Student: The target is a DUF488 domain-containing protein from bacteria: MEVVIKRIYSNADAGDGARVLIDRLWPRGVRKEAAEIDLWLKSAAPSPELRTRWHADPAGHEPEHFAAFAAAYREELSQGEARDAVDQLVQLARNSKRLTLLYASRNETTNHAMVLRDAVLQRAAESGAELFSENLA
The starting binder, a minibinder of 87 residues, is the first template: MTLKEFILKKIEEIAKRHNIPFSIEILGDNGNVYFFEKDGFEQLVVDYKADGKEYSFVYDFSDKAVYKYYDDDHILLESLDLSEFLQ

The predicted pose of the binder on its target:
């Protein structure tokens, strides 16, 4: 079983398994009828306020600034609806060959999806699940 | 006035406050506005073209907020409560 991240705009692959969108907004230019998305789990996405702060930072993808965003996002994922969303993702990963977390951002190396993937893997390890990640970069 | 028309009018006002070039008249020739729903989440999507480029606003009903897409990312512009429309 694997947990990976992938841009929504990349072609869907039969090997993607469960395909879950983890952005707060539906992807621009993607019609629901054409989308190959099994679940839109908006509650797993960063809060609007956190996303806005990060987006407004012109240096947001630099390591120190991204680390600050990631720490804040991990805190959100530890409580409330976001915590429940992580638990749901762990269950989807258990029930699938692969869980593919879909995101829209063009930055494939510094994005919220990589933080969420790690949170899912960590939560699964705490529950005794065997999960791993292989990025399809 | 329909709910769609009300939200569009508010988006036009918000765009002006944020210095984003947008007018409802653009949609008549170069845009599409539609309601979207999936997995219990609803949005009003405003897609339009200007100067050969594609742009989007989104009103999210659960967040009660207007967003703007910048490339494939998004940013919150303003909260928007629909209570005025409902009265």
């Amino acid at each position: 079983m694997e947990v990976v991240i992938k841009r929504i705009y990349s072609n869907a692959d039969a090997g993607d398994g469960a395909r879950v969108l983890i952005d707060r907004l539906w992807p621009r230019g993607v019609r629901k009828e054409a989308a190959e998305i099994d679940l839109w789990l908006k509650s797993a996405a960063p809060s609007p306020e956190l996303r806005t702060r990060w987006h407004a930072d012109p240096a947001g993808h630099e390591p120190e600034h991204f680390a600050a965003f990631a720490a804040a996002y991990r805190e959100e994922l530890s409580q409330g609806e976001a915590r429940d969303a992580v638990d749901q993702l762990v269950q989807l990963a258990r029930n699938s060959k692969r869980l593919t977390l879909l995101y829209a951002s063009r930055n494939e190396t510094t994005n919220h999806a990589m933080v969420l993937r790690d949170a899912v893997l960590q939560r699964a390890a705490e529950s005794g699940a065997e999960l791993f990640s292989e990025n399809l970069a | 006035m329909t709910l769609k028309e009300f939200i569009l009018k508010k988006i036009e006002e918000i765009a002006k406050r944020h210095n984003i070039p947008f007018s409802i008249e653009i949609l008549g020739d170069n845009g599409n506005v539609y309601f979207f729903e999936k997995d219990g989440f609803e949005q009003l999507v405003v897609d339009y073209k200007a100067d050969g480029k594609e742009y989007s606003f989104v009103y999210d009903f659960s967040d009660k907020a207007v967003y703007k897409y910048y490339d494939d990312d998004h940013i919150l512009l303003e909260s928007l409560d629909l209570s005025e429309f409902l009265q």
Where do the two meet?

Tutor: Everything here about binding, structures and outcomes alike, is calculated, and none of it has been measured. In the model, the target's site combines a greasy patch (Leu25, Trp26, Ile37, Leu39, Trp40) with many positive charges (Arg24, Arg28, Lys32, Lys42, Arg51, Arg106). The binder lays strands across it. Its Phe36 and Phe41 rest against the greasy patch, while several of its acids face the positive charges.

Student: Trial 1 is Phe41→Asp + Asp63→Arg + Asp72→Phe. In the template, Phe41 on strand 2 lies against the target's Trp40 and Lys42. Loop residue Asp63 forms salt bridges with Arg24 and Lys42, and loop residue Asp72 does so with Arg7 and Arg106. Real talk, is this bad news for binding?

Tutor: Yes, binding is predicted to suffer, so the template stays. The model doesn't settle on a pose, so the new contacts can't be read. One likely reason is charge, since Arg63 would put a positive group near Arg24 and Lys42, but the three changes can't be separated.

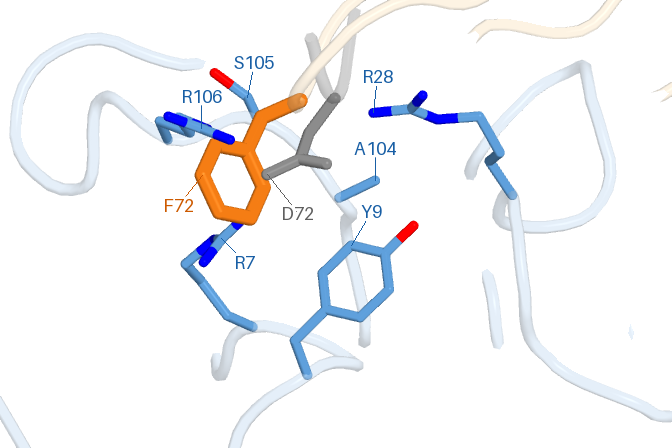
Binder change Asp72→Phe near target residues Arg7, Tyr9, Arg28, Ala104, Ser105 and Arg106, laid onto the earlier pose, with the old side chain gray, the new one orange and the target blue. Throughout, dashed lines are the polar contacts of just the one model drawn; the description keeps to bonds found in a majority of the models.

Student: Trial 2 is a single change, Val58→Ile, on strand 3. Val58 sits against the target's Leu25. After it, does the binder bind more or less avidly?

Tutor: More avidly, the model predicts, and this becomes the new template. Ile58 still leans on Leu25. It is slightly larger and just as nonpolar, which probably suits a greasy neighbor.

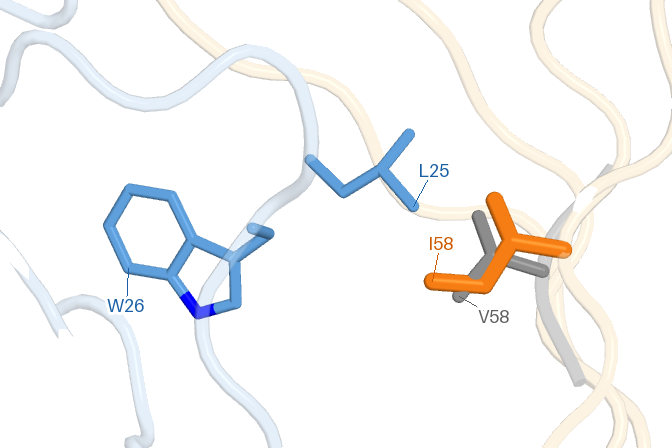
Binder change Val58→Ile beside target residues Leu25 and Trp26.

Student: Trial 3 is Phe36→Asn + Ile58→Phe + Asp73→Val. Phe36, on strand 1, covers the target's Trp26, Lys32 and Trp40. Ile58 touches Leu25, and Asp73, on strand 5, pairs with Arg51 and hydrogen-bonds to His55. Is predicted binding worse or better?

Tutor: Much worse, so the template stays. No reliable pose emerges. Polar Asn36 is probably a poor match for two tryptophans, though Val73 also gives up a charge facing Arg51, and the trial can't divide the blame.

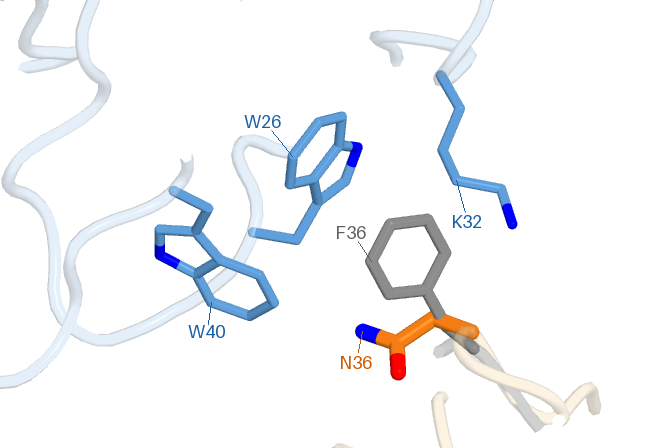
Binder change Phe36→Asn near target residues Trp26, Lys32 and Trp40, laid onto the earlier pose.

Student: Trial 4 is Phe41→Tyr + Tyr69→Ser. Phe41 still lies against the target's Trp40 and Lys42. Tyr69, on strand 4, rests on Arg28 and hydrogen-bonds to its backbone. Is this bad news for binding?

Tutor: It's neutral news: predicted binding is about the same, and the template stays. Tyr41 keeps those contacts, adds Leu41 and hydrogen-bonds to the backbone of the target's Ser43. Ser69 hardly reaches Arg28. Perhaps the gain and the loss offset each other.

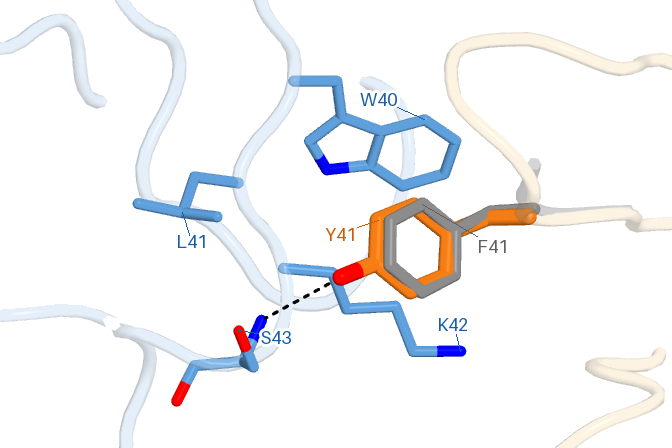
Binder change Phe41→Tyr beside target residues Trp40, Leu41, Lys42 and Ser43.

Student: Trial 5 is Lys38→Met + Phe41→Val + Tyr69→Trp. Lys38, on strand 1, touches the target's Trp26, Lys32 and Ile37. Phe41 and Tyr69 are as you described them. Does the binder now bind more or less avidly?

Tutor: More avidly, by prediction, and all three changes enter the template. Met38 keeps its neighbors and adds Trp40. Val41 still meets Trp40 and Lys42, while Trp69 stays on Arg28 without the hydrogen bond. Losing a positive charge beside Lys32 may help, but no single change can claim the credit.

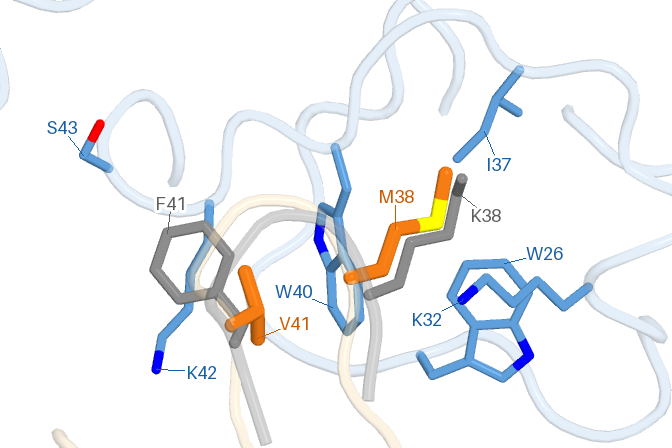
Binder changes Lys38→Met and Phe41→Val beside target residues Trp26, Lys32, Ile37, Trp40, Lys42 and Ser43.

Student: Trial 6 is Phe36→Asp + Trp69→Asn + Asp71→Glu. Phe36 covers the target's Trp26, Lys32 and Trp40, Trp69 rests on Arg28, and loop residue Asp71 pairs with Arg106. Is predicted binding worse or better?

Tutor: Far worse, and the template stays. Again the pose is too uncertain to read. Two nonpolar-rich side chains give way to polar ones, which probably hurts next to tryptophan. Glu71 at least keeps its charge, but its own effect is unknown.

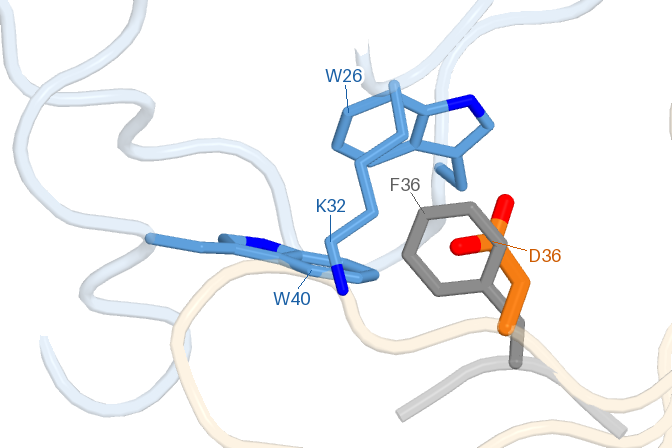
Binder change Phe36→Asp near target residues Trp26, Lys32 and Trp40, laid onto the earlier pose.

Student: Trial 7 is Val41→Asp + Ile58→Met. Val41 touches the target's Trp40 and Lys42, and Ile58 touches Leu25. Asp41 could pair with Lys42, so is this really bad news?

Tutor: Yes, binding is expected to weaken, and the template stays. Asp41 does form that salt bridge, and Met58 still meets Leu25. Yet the binder's Asp39 loses its contacts with Leu39 and the backbone of Trp40, and Gln43 loses a hydrogen bond to the backbone of Arg24. The new salt bridge apparently doesn't repay those losses.

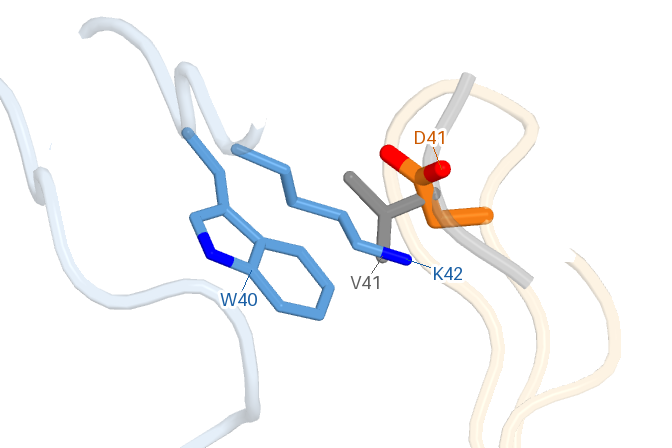
Binder change Val41→Asp beside target residues Trp40 and Lys42.

Student: Trial 8 is Asp47→Thr + Ser56→Lys + Asp63→Ser. Asp47, on strand 2, and Ser56, on strand 3, only graze the target's Arg28. Asp63 pairs with Arg24 and Lys42. Does the binder bind more or less avidly?

Tutor: Much less avidly, the model predicts, so the template stays. It gives no dependable pose. Each change removes a negative charge or adds a positive one near a positively charged stretch of target, which is a plausible shared cause.

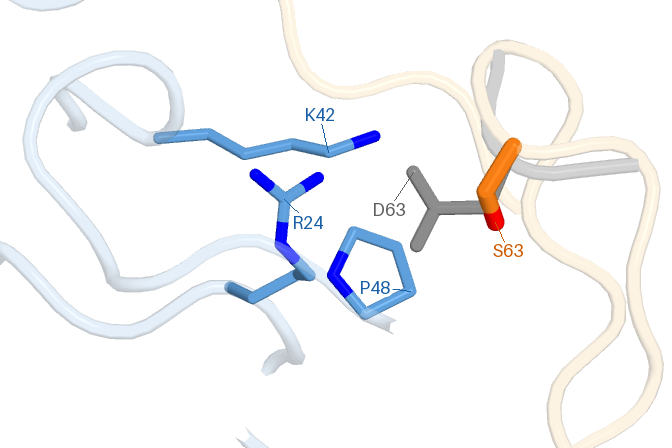
Binder change Asp63→Ser near target residues Arg24, Lys42 and Pro48, laid onto the earlier pose.

Student: Trial 9 is Asp39→Val + Ser56→Val. Loop residue Asp39 touches the target's Leu39 and hydrogen-bonds to the backbone of Trp40, while Ser56 grazes Arg28. Is predicted binding worse or better?

Tutor: Far worse, and the template stays. The new contacts can't be trusted, but valine's side chain cannot make the hydrogen bond that Asp39 made. That may matter most, though Ser56→Val came along too.

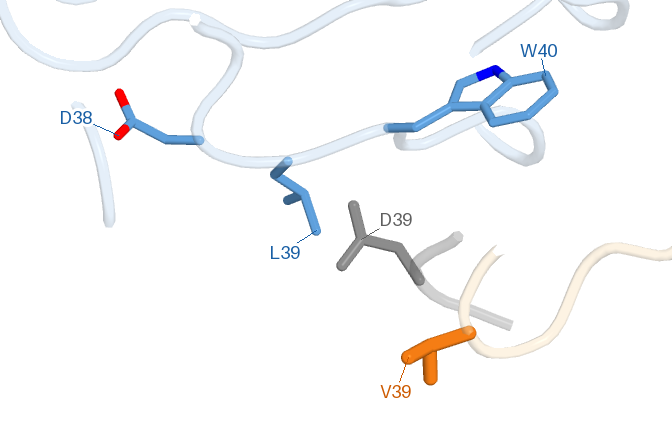
Binder change Asp39→Val beside target residues Asp38, Leu39 and Trp40.

Student: Trial 10 is Val41→Thr + Asp72→Gly. Val41 touches the target's Trp40 and Lys42. Asp72 rests on Arg106 and hydrogen-bonds to its backbone. Is this bad news?

Tutor: Yes, very bad by prediction, and the template stays. Thr41 keeps both neighbors, but Gly72 is left with only faint contact to Ala104 and Ser105. Glycine has no side chain to replace the lost hydrogen bond, a likely part of the cost.

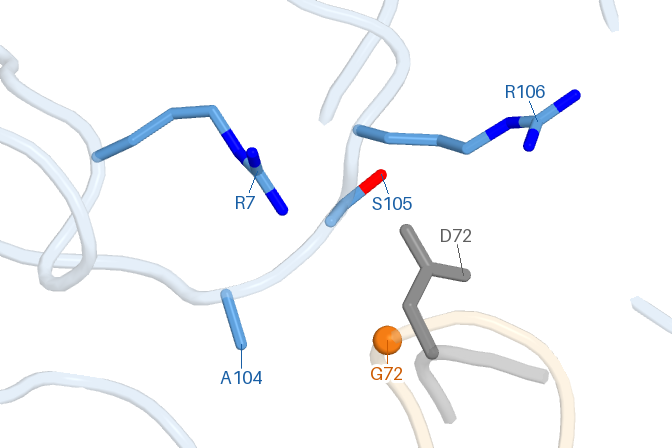
Binder change Asp72→Gly beside target residues Arg7, Ala104, Ser105 and Arg106.

Student: Trial 11 is Ser56→Tyr + Asp72→Leu + Asp73→His. Ser56 grazes the target's Arg28, Asp72 holds the backbone of Arg106, and Asp73 pairs with Arg51 and hydrogen-bonds to His55. More or less avid binding?

Tutor: Much less avid, it's predicted, so the template stays. Tyr56 actually gains, resting on Arg28 and hydrogen-bonding to the backbone of Trp26. Leu72 still touches Arg106 and His73 still bonds to His55, but two acids facing arginines are gone, which probably outweighs the gain.

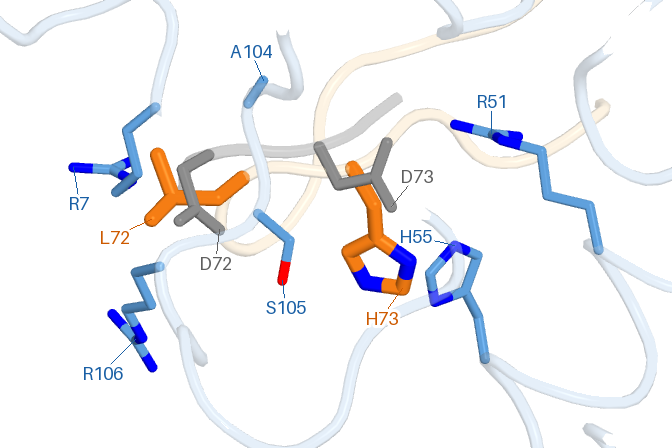
Binder changes Asp72→Leu and Asp73→His beside target residues Arg7, Arg51, His55, Ala104, Ser105 and Arg106.

Student: Trial 12 is Tyr34→Arg + Ser62→Glu. Tyr34, on strand 1, has no steady contact with the target, and loop residue Ser62 hydrogen-bonds to Lys42. Is predicted binding worse or better?

Tutor: Better, and both changes join the template. Arg34 hydrogen-bonds to the backbone of the target's Val30, and Glu62 forms a salt bridge with Lys42. Opposite charges plausibly help at 62, but the trial doesn't show which change matters more.

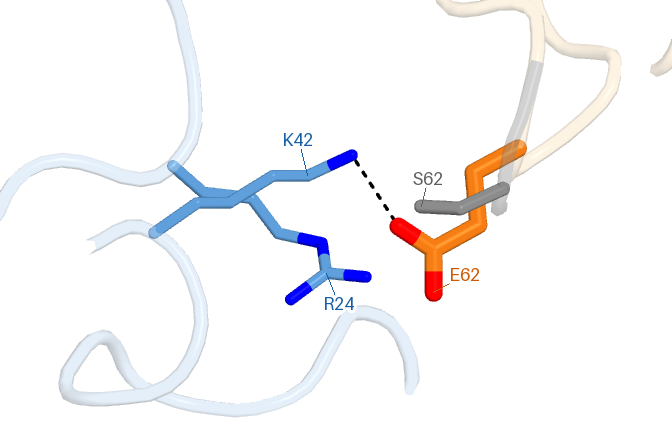
Binder change Ser62→Glu beside target residues Arg24 and Lys42.

Student: Trial 13 is Asp63→Gln + Tyr67→Ser. Asp63 pairs with the target's Arg24, and Tyr67, on strand 4, lies against Leu25. Is this bad news for binding?

Tutor: Yes, binding is predicted to drop sharply, and the template stays. Gln63 shifts to Pro48 and loses the salt bridge, while Ser67 scarcely meets Leu25. Lost charge and lost bulk may both contribute.

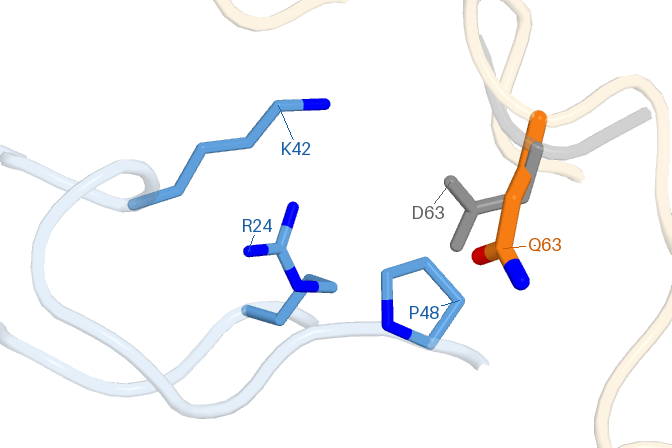
Binder change Asp63→Gln beside target residues Arg24, Lys42 and Pro48.

Student: Trial 14 is Phe36→Ile + Ile58→Gln + Tyr67→Phe. Phe36 now touches the target's Trp26 and Lys32, Ile58 touches Leu25 and Trp26, and Tyr67 touches Leu25. Does the binder bind more or less avidly?

Tutor: Less avidly, by prediction, so the template stays. Ile36 meets Trp26 and Trp40, Gln58 adds a hydrogen bond to the backbone of Trp26, and Phe67 adds Pro48. However, Asp72 loses its hydrogen bonds to Ser105 and the backbone of Arg106. Why that happens isn't clear from the contacts.

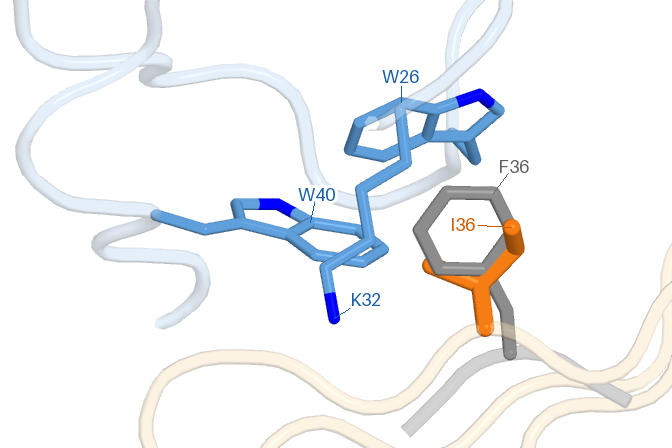
Binder change Phe36→Ile, from the triple change, beside target residues Trp26, Lys32 and Trp40.

Student: Trial 15 is Phe36→Ile alone, with the same old contacts to the target's Trp26 and Lys32. Is predicted binding worse or better?

Tutor: Better, and Ile36 enters the template. So the cost in trial 14 probably came from Ile58→Gln, Tyr67→Phe or the combination. Ile36 touches only Trp26, while the binder's Met38 gains Leu39. Ile36 stays nonpolar, but the contacts don't fully explain the gain.

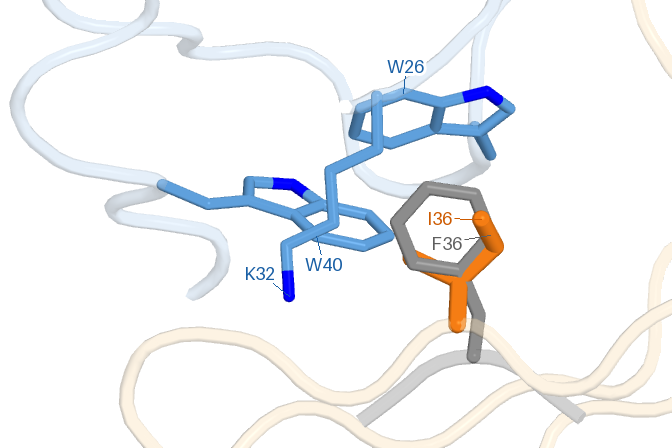
Binder change Phe36→Ile, made alone, beside target residues Trp26, Lys32 and Trp40.

Student: Trial 16 is Gln43→Asn, on strand 2. Gln43 hydrogen-bonds to the backbones of the target's Arg24 and Trp26 and rests on Leu25 and Trp40. Is this bad news?

Tutor: Yes, binding is predicted to fall, and the template stays. Asn43 keeps only the hydrogen bond to Trp26. Its shorter side chain probably can't cover the same ground, even though the binder's Glu42 gains a salt bridge with the target's Lys42.

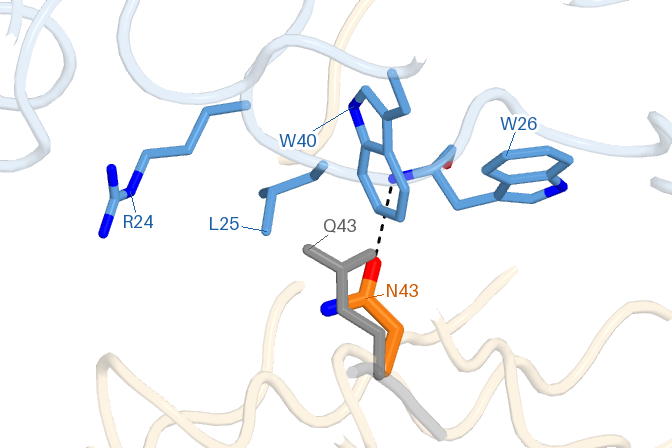
Binder change Gln43→Asn beside target residues Arg24, Leu25, Trp26 and Trp40.

Student: So which design is best overall?

Tutor: The template from trial 15, predicted to bind far better than the start. It carries Tyr34→Arg, Phe36→Ile, Lys38→Met, Phe41→Val, Val58→Ile, Ser62→Glu and Tyr69→Trp: MTLKEFILKKIEEIAKRHNIPFSIEILGDNGNVRFIEMDGVEQLVVDYKADGKEYSFIYDFEDKAVYKWYDDDHILLESLDLSEFLQ

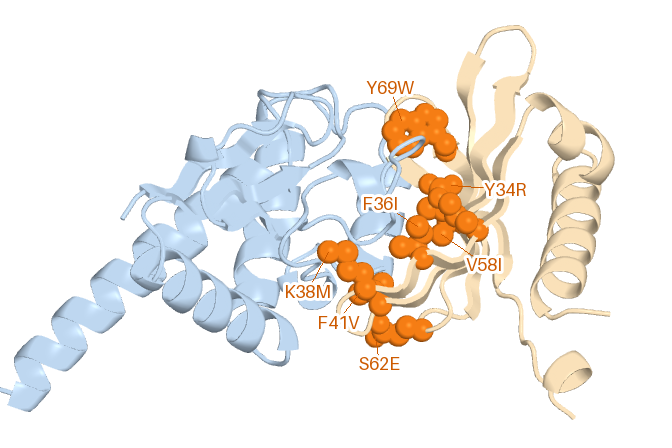
The whole final complex, with the target pale blue, the binder pale orange and the side chains that differ from the start shown as orange spheres.

Student: What does this target want from a binder?

Tutor: The predictions favor nonpolar side chains at binder positions 36, 38, 41 and 58, facing the target's Leu25, Trp26, Leu39 and Trp40. Isoleucine at 36 and at 58 each helped alone; Met38 and Val41 helped only as part of a group. Polar replacements at 36, 41 and 58 mostly came in losing groups, with Tyr41 neutral beside Ser69. Gln43 looks worth keeping, since even Asn cost binding by itself.

Around that patch, the predictions favor acids: Asp60 and Glu62 toward Lys42, Asp63 toward Arg24, Asp73 toward Arg51, and Asp72 at Ser105 and Arg106. Every replacement tried at 63, 72 or 73 sat in a losing group, so the pattern is suggestive, not proven. Asp39, bound to the backbone of Trp40, rests on similar shared evidence, as does Tyr67 against Leu25. Position 69 tolerates more doubt: Trp came with a gain, Ser with no change, Asn with a large loss.

What to avoid, then, is polarity in the greasy patch, positive charge beside the target's arginines and lysines, and trading away an acid for a new contact elsewhere. One caution is that Glu62 also lies near the target's Glu81, a like charge that might limit its benefit.